# Side-chain replacements in a minibinder against YbxI

YbxI is a probable beta-lactamase from Bacillus subtilis. The site considered here is built mostly from loops, with neighbouring helices, and mixes charged side chains with exposed hydrophobic ones.

Target sequence: ASSAHEKHLNVSKMNVDDEFKDTDGTFILHDLQKDQTFVYNRKRANQRQTPQSTFKVVNALIGLQVKAVRDEYDVKRWDGVKREFESWNRDHTLGSAMRESAIWYYQALARDIGEERMKTWLHTLSYGNEDISGGIDQFWLQSSLTISPLEQETFLEKLAKEELPFDKPVMKIVKRMMIQEEGDHYTLYGKTGTRLTDMGLGWFVGFIKTEHGSYVFVTNVDDSGTKAKNITVDILKKYGLITS

Starting binder, 68 residues: EYAFYFKFTDKGFKALAKKLSKYDPKAAKKAKKELKKIKKLKGREYDVKLYKLATKAIDKLLAAQKAQ

Here is the predicted structure of the unmutated complex.
């Protein structure tokens, strides 16, 4: 295995054909230090699709910024209505709802933010087509809001560098909620999204901090968000960004 | 009382089952057989049973993928 201290990955020379041999999709990796980007399947990387649960990242940022929610420990009480997954059928915090993908918490947050502030913030962020006409608590699920993998990458660059127009503490809270894995030499941040009705659209988006720099990734596939994450992790391991 | 977010269709469920069959062919076959049994139901009873069938299949598929 190569040493991260001895070699710097040149993203322009990457080959990920093997990781996509039985899965249609796109993958983007951007080196924040060298300002270099690798794109697998650029046509798909430019196609807008629904963000699914990856929108929870933006929803949390806006909610914290406008003080619709105080911090990652802010509790919303379950309404007593049973929904699809048992982990959703309990009280949640902003943080636990992101980890469990509890839709009702983030729907309530979106309603507290409100249409006017949500529309203003999506425009400020240039977030995809900025279209919330599908309903204040529905627009990101299988509805009006769409965003391309390349647009997700641009947004995530700014989040990773804390250059979005949010207060620094707000961005730090959301980045902490995005932590997937911490190793001795890296921290993996990300959020999955899955179209659950057919498992035919999956996202894994985020960034990885290493001792030699940080990288932003976006993976979008014709499968689950779990498959997108598996492909991403395999690629990051192949190129030495995730180490044992 | 139940309230489900996702509207499943025959086409969507068959796509889910096809993906599951790559990991657990017996579970996928059982899921398709159960769909045939519930297709004769109408209204809310159909909706509730389809949602439970679909979420169970989703759980199995995602667990198999996470174990990869």
């Amino acid at each position: 295995a190569s040493s991260a201290h001895e070699k710097h990955l040149n993203v322009s020379k990457m080959n990920v054909d093997d990781e996509f041999k039985d899965t249609d999709g796109t993958f983007i990796l951007h080196d924040l230090q060298k300002d270099q980007t690798f794109v697998y399947n650029r046509k798909r990387a430019n196609q807008r699709q629904t963000p699914q649960s990856t929108f929870k990242v933006v929803n949390a940022l806006i909610g914290l910024q406008v003080k619709a929610v105080r911090d990652e420990y802010d509790v919303k009480r379950w309404d007593g209505v049973k929904r699809e997954f048992e982990s959703w059928n309990r009280d949640h915090t902003l943080g636990s709802a992101m980890r469990e993908s509890a839709i009702w918490y983030y729907q309530a947050l979106a309603r507290d933010i409100g249409e006017e502030r949500m529309k203003t913030w999506l425009h400020t962020l240039s977030y995809g087509n900025e279209d919330i006409s599908g309903g204040i608590d529905q627009f990101w699920l299988q509805s009006s809001l769409t965003i391309s993998p390349l647009e997700q990458e641009t947004f995530l660059e700014k989040l990773a560098k804390e250059e979005l127009p949010f207060d620094k503490p707000v961005m730090k809270i959301v980045k902490r909620m995005m932590i997937q894995e911490e190793g001795d030499h890296y921290t993996l941040y990300g959020k999955t999204g899955t179209r659950l009705t057919d498992m035919g659209l999956g996202w894994f988006v985020g960034f990885i901090k290493t001792e030699h720099g940080s990288y932003v990734f976006v993976t979008n596939v014709d499968d689950s968000g779990t498959k997108a994450k598996n492909i991403t992790v395999d690629i990051l391991k192949k190129y030495g960004l995730i180490t044992s | 009382e139940y309230a489900f977010y996702f509207k499943f269709t025959d086409k969507g469920f068959k796509a889910l089952a096809k993906k599951l069959s790559k990991y657990d062919p017996k579970a996928a076959k059982k899921a398709k057989k159960e769909l045939k049994k519930i297709k004769k139901l109408k209204g809310r009873e159909y909706d509730v049973k389809l949602y439970k069938l679909a979420t169970k299949a989703i759980d199995k598929l995602l667990a198999a993928q996470k174990a990869q």

All structures were computed, and the effect of each replacement was inferred from a prediction of the interface rather than measured.

In the starting model, the binder's N-terminal loop ran along target Lys82, Arg83 and Glu84. Binder helix 1 lay against target Met199 and Asp223, while helix 3 stretched from target Glu84 and Phe85 past Met199 to Asn230. Each round made one replacement in the best design so far.

## The N-terminal loop

Round 1 made E1Q, removing the negative charge from the binder's first side chain, and predicted binding was probably down from the start. Glu1 had formed a main-chain hydrogen bond with target Lys82, whereas Gln1 had no stable partner. Binder Tyr2 and Ala3 also let go of Lys82. The acid may have helped draw the loop toward this lysine, although no salt bridge was modelled. Glu1 stayed.

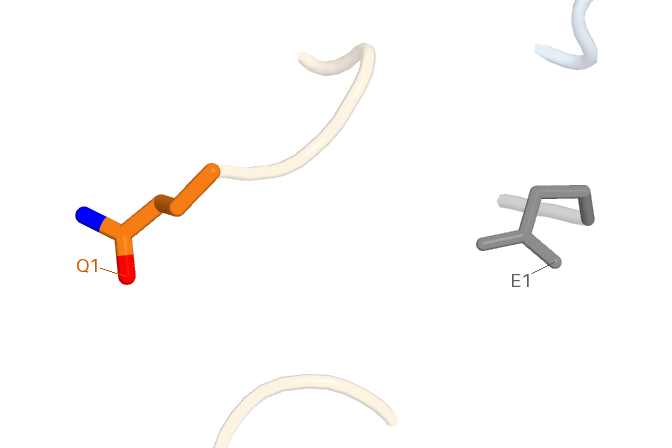
E1Q, with the old binder overlaid on the new pose and no target residue near enough to draw; close-ups show the old side chain in gray, the new in orange and target residues in blue. Here and below, any dashes link polar atoms that lie close in one sampled model; the text goes by what most predictions agree on, which may be fewer bonds.

With the start still the baseline, Y5L in round 2 left predicted affinity about the same. Binder Tyr5 had lain against target Arg83, Glu84, Trp88, Ile103, Trp104 and Gln107, with hydrogen bonds to several of them. Leucine lost those bonds but still touched Arg83, Glu84, Trp88 and Ile103. The bonds may have added little, as often happens when water can satisfy the same groups. Tyrosine was retained.

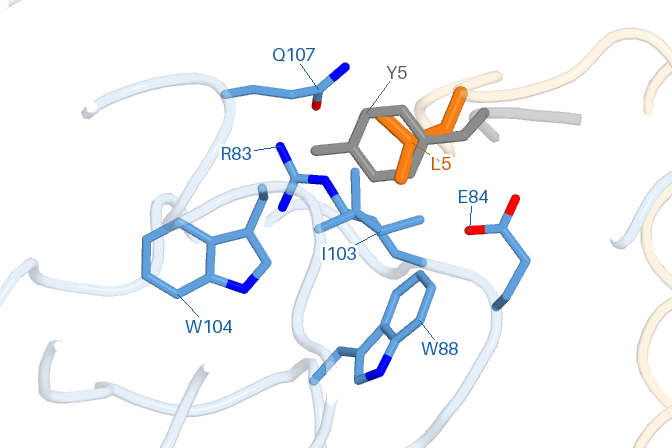
Y5L beside target Arg83, Glu84, Trp88, Ile103, Trp104 and Gln107.

As for A3W in round 3, predicted binding suffered badly. Binder Ala3 had been hydrogen-bonded to target Lys82, backbone to backbone. With tryptophan, the binder could not be placed reliably, so its new contacts could not be interpreted. Plausibly, the bulky indole did not fit where the main chains came together. The replacement was dropped.

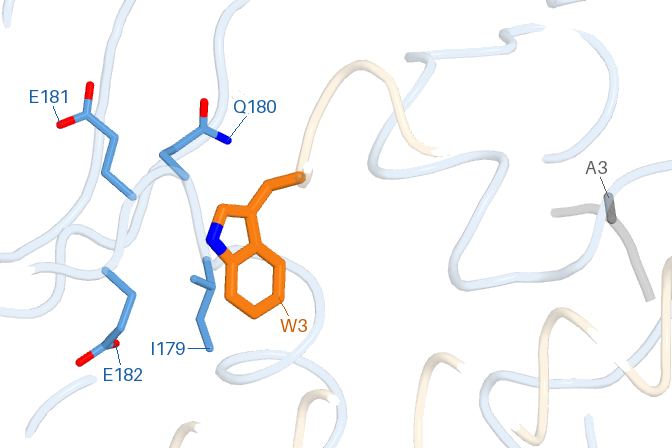
A3W, with the old binder overlaid on the new pose, near target Ile179, Gln180, Glu181 and Glu182.

## The helices around target Met199

Round 4 put L62F into binder helix 3, and predicted binding was flat against the best design so far. Leu62 had rested on target Met199 alone, while the larger ring also reached Thr194, Leu196, Ser224 and Thr226. Meanwhile, the binder's N-terminal loop lost hydrogen bonds to target Lys82 and Glu84. Gains and losses may have cancelled, and Leu62 stayed.

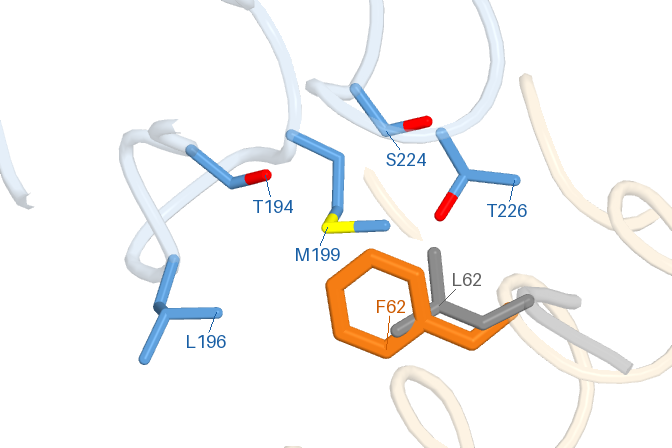
L62F among target Thr194, Leu196, Met199, Ser224 and Thr226.

Against the same baseline, L16I in round 5 raised predicted affinity. In binder helix 1, Leu16 had touched target Met199, and Ile16 contacted both Asp198 and Met199. These hydrophobic side chains are the same size, but isoleucine branches closer to the backbone, which may have matched the contour of this target loop better. L16I was carried forward.

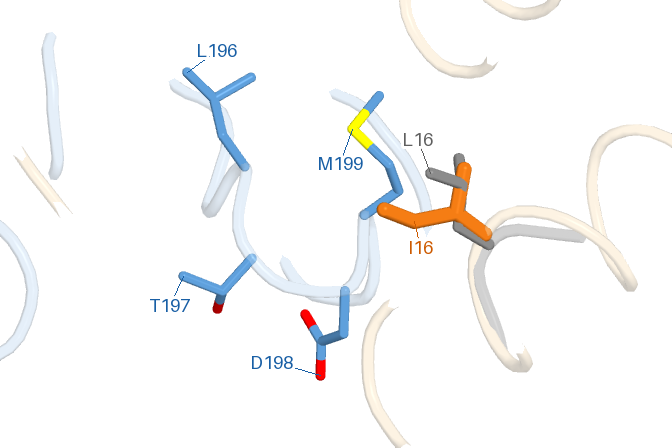
L16I facing target Leu196, Thr197, Asp198 and Met199.

## The patch at target Trp88 and the edge at Asp198

With Y5Q in round 6, predicted binding was essentially unaffected. The binder's glutamine kept hydrogen bonds to target Gln107 and, through its backbone, Glu84, but gave up the ring's packing against Arg83, Trp88, Ile103 and Trp104. Neighbouring binder Phe6 now reached Trp88, perhaps compensating. The replacement was not kept.

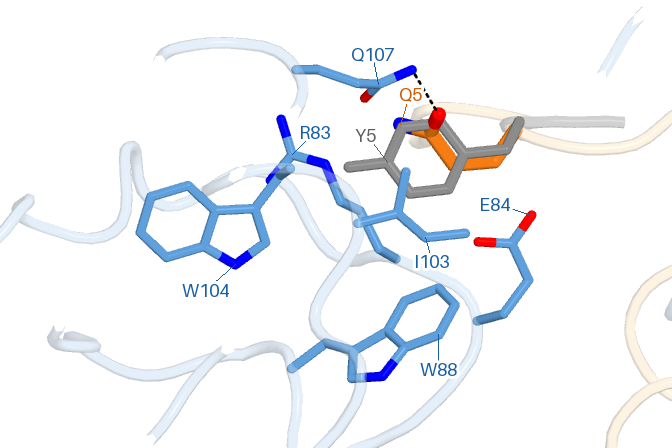
Y5Q with target Arg83, Glu84, Trp88, Ile103, Trp104 and Gln107.

Round 7 repeated Y5L, now alongside Ile16, and predicted binding was level with the best design so far. Leucine touched only target Glu84 and Ile103 and made none of tyrosine's hydrogen bonds. That polar and aliphatic side chains fared alike suggested a tolerant position. Tyr5 again stayed.

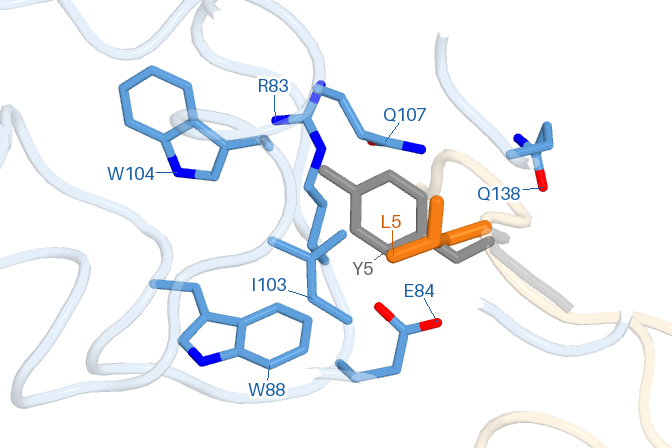
Y5L with target Arg83, Glu84, Trp88, Ile103, Trp104, Gln107 and Gln138.

Relative to the Ile16 design, A15K in round 8 lowered predicted affinity slightly. Ala15, in binder helix 1, had only grazed target Asp198. Lysine lay against that acid without forming a salt bridge. Binder Lys19 did gain one with target Asp223, but binder Tyr5 lost its hydrogen bonds to target Glu84 and Gln107. These mixed changes gave no clear explanation, and alanine was retained.

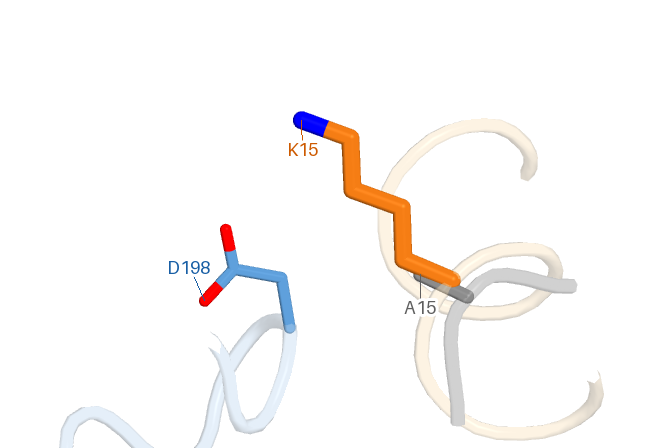
A15K next to target Asp198.

When round 9 introduced Y5P, predicted binding hardly moved. Proline gave up the tyrosine's contacts and made a backbone hydrogen bond to target Gln138 instead. Elsewhere, binder Tyr2 bonded to target Arg83 and binder Lys19 paired with target Asp223. Tyrosine's extensive contacts thus appeared dispensable, but proline offered no advantage and was set aside.

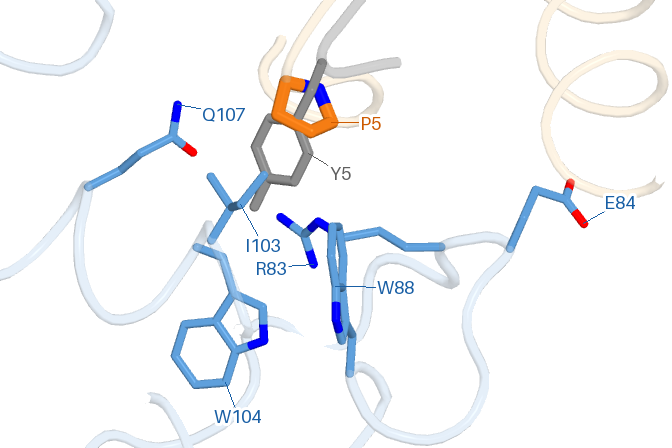
Y5P near target Arg83, Glu84, Trp88, Ile103, Trp104 and Gln107.

## The margins at target Glu84 and Thr226

Round 10 placed F4P in the binder's loop, and predicted binding was slightly up on the best design so far. Both residues merely brushed target Glu84, but binder Phe6 gained a backbone hydrogen bond to it. Proline restricts backbone rotation, so it may have steadied the loop in a shape suited to the target. F4P was carried forward with L16I.

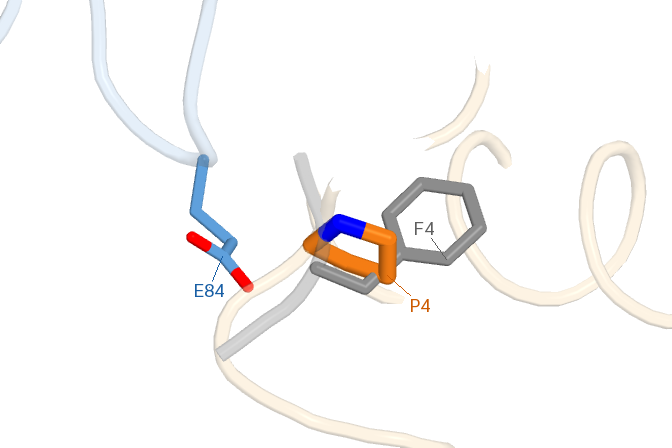
F4P beside target Glu84.

From this new baseline, K66A in round 11 kept predicted affinity about where it was. Neither lysine nor alanine, near the end of binder helix 3, made more than glancing contact with target Thr226. The long, charged side chain apparently contributed little to the interface. Lys66 stayed.

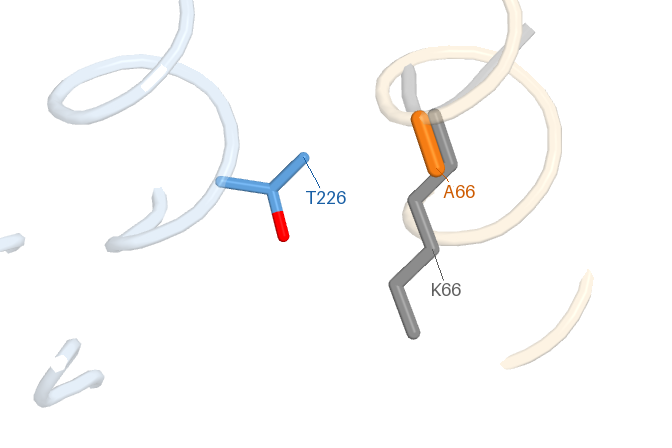
K66A beside target Thr226.

## The target loops at Asp198 and Lys82 to Glu84

On the reversal I16L in round 12, predicted binding suffered greatly. The binder's leucine kept target Met199 but lost Asp198, mirroring round 5 and supporting the inference that side-chain shape mattered here. The contacts did not explain why this loss exceeded the earlier gain. Ile16 was retained.

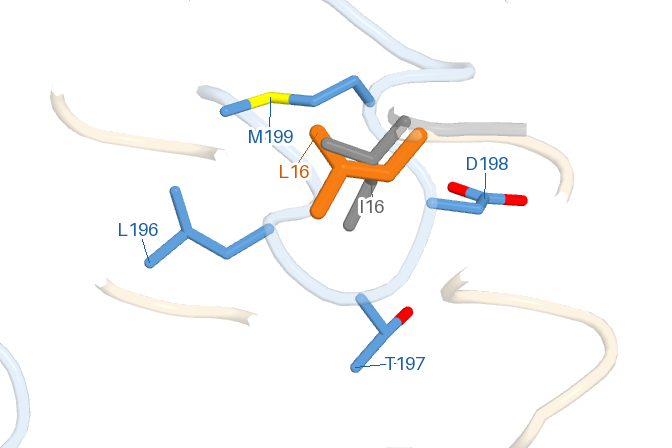
I16L facing target Leu196, Thr197, Asp198 and Met199.

Round 13 revisited E1Q, and predicted binding was flat against the design carrying Pro4 and Ile16. This time binder Glu1 had lacked a lasting contact, and Gln1 made the main-chain hydrogen bond to target Lys82. Either residue could therefore support that bond, which cautioned against reading round 1 as a need for negative charge. Glu1 stayed.

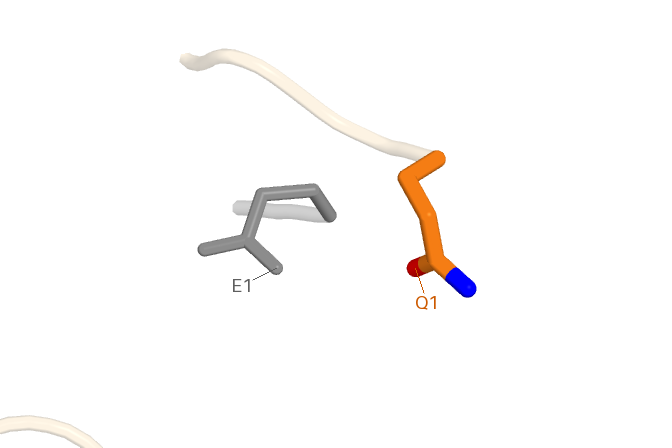
E1Q, with no target residue near enough to draw.

With the best design so far as the baseline, Y51S in round 14 raised predicted affinity. Tyr51, in binder helix 3, had leaned on target Glu84 and hydrogen-bonded to its backbone, whereas serine scarcely reached it. Binder Phe6 also stopped packing against Glu84, while binder Tyr2 settled onto target Lys82, Arg83 and Glu84. Removing the ring may have eased crowding and let the N-terminal loop seat better. Y51S was carried forward.

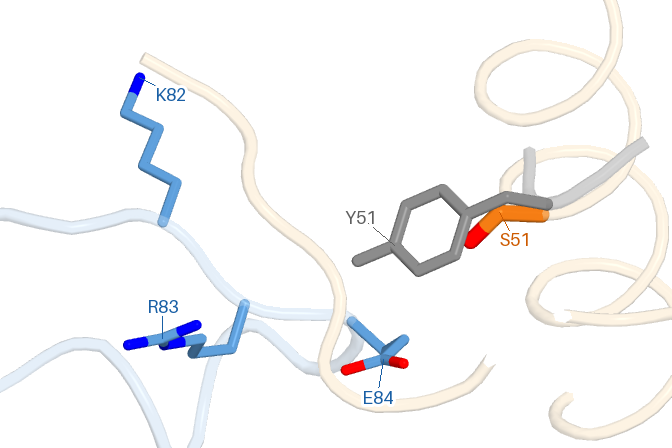
Y51S with target Lys82, Arg83 and Glu84.

In the case of I16W in round 15, predicted binding suffered. Like isoleucine, tryptophan contacted target Asp198 and Met199, and it added a hydrogen bond to the backbone of Thr197. However, binder Tyr2 lost its packing against target Arg83 and Glu84. Reaching Asp198 was evidently not enough, and the large ring may have shifted the binder at the expense of distant contacts. Ile16 stayed.

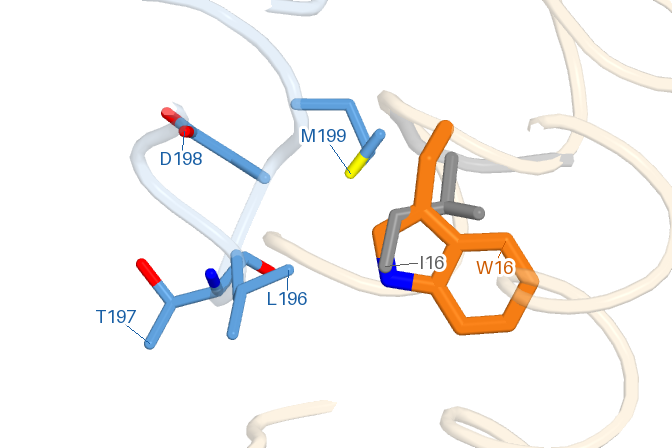
I16W facing target Leu196, Thr197, Asp198 and Met199.

## The whole interface

The best design of the series combined F4P, L16I and Y51S. Its predicted binding was far better than that of the start, and its interface was modelled with confidence.

Final binder: EYAPYFKFTDKGFKAIAKKLSKYDPKAAKKAKKELKKIKKLKGREYDVKLSKLATKAIDKLLAAQKAQ

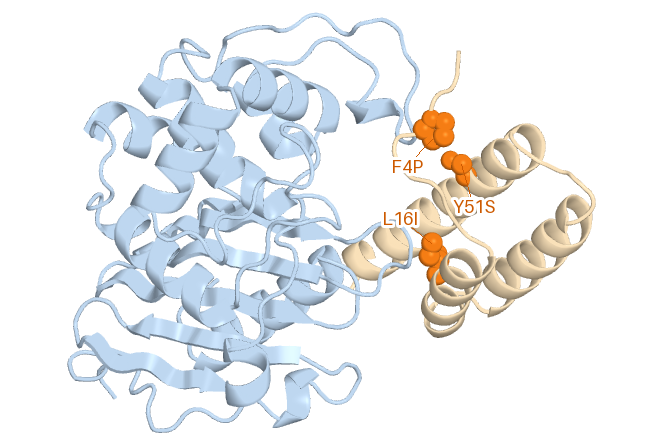
The final complex, with the target in pale blue, the binder in pale orange and the side chains changed by F4P, L16I and Y51S as orange spheres.

The predictions favored hydrophobic cover for the target loop from Leu196 to Met199. The clearest preference was for compact, beta-branched isoleucine at binder position 16, over both leucine and tryptophan. Binder Phe6, Phe8, Ile58, Leu61 and Leu62 completed that cover, while Lys19 and Gln65 supplied hydrogen bonds around target Asp222 to Ser224. Of these supporting positions, only 62 was varied, and it accepted phenylalanine without gain.

Along target Lys82 to Glu84, the predictions favored a binder loop held by backbone hydrogen bonds, with small alanine at position 3, a slight preference for proline at 4, and small serine at position 51 in helix 3. Position 5 tolerated quite different side chains despite its broad contacts. The replacements to avoid were tryptophan at 3 or 16, leucine at 16 and, more mildly, lysine at 15. Overall, the predictions favored side chains that fitted the target's loops over those that simply touched more of them.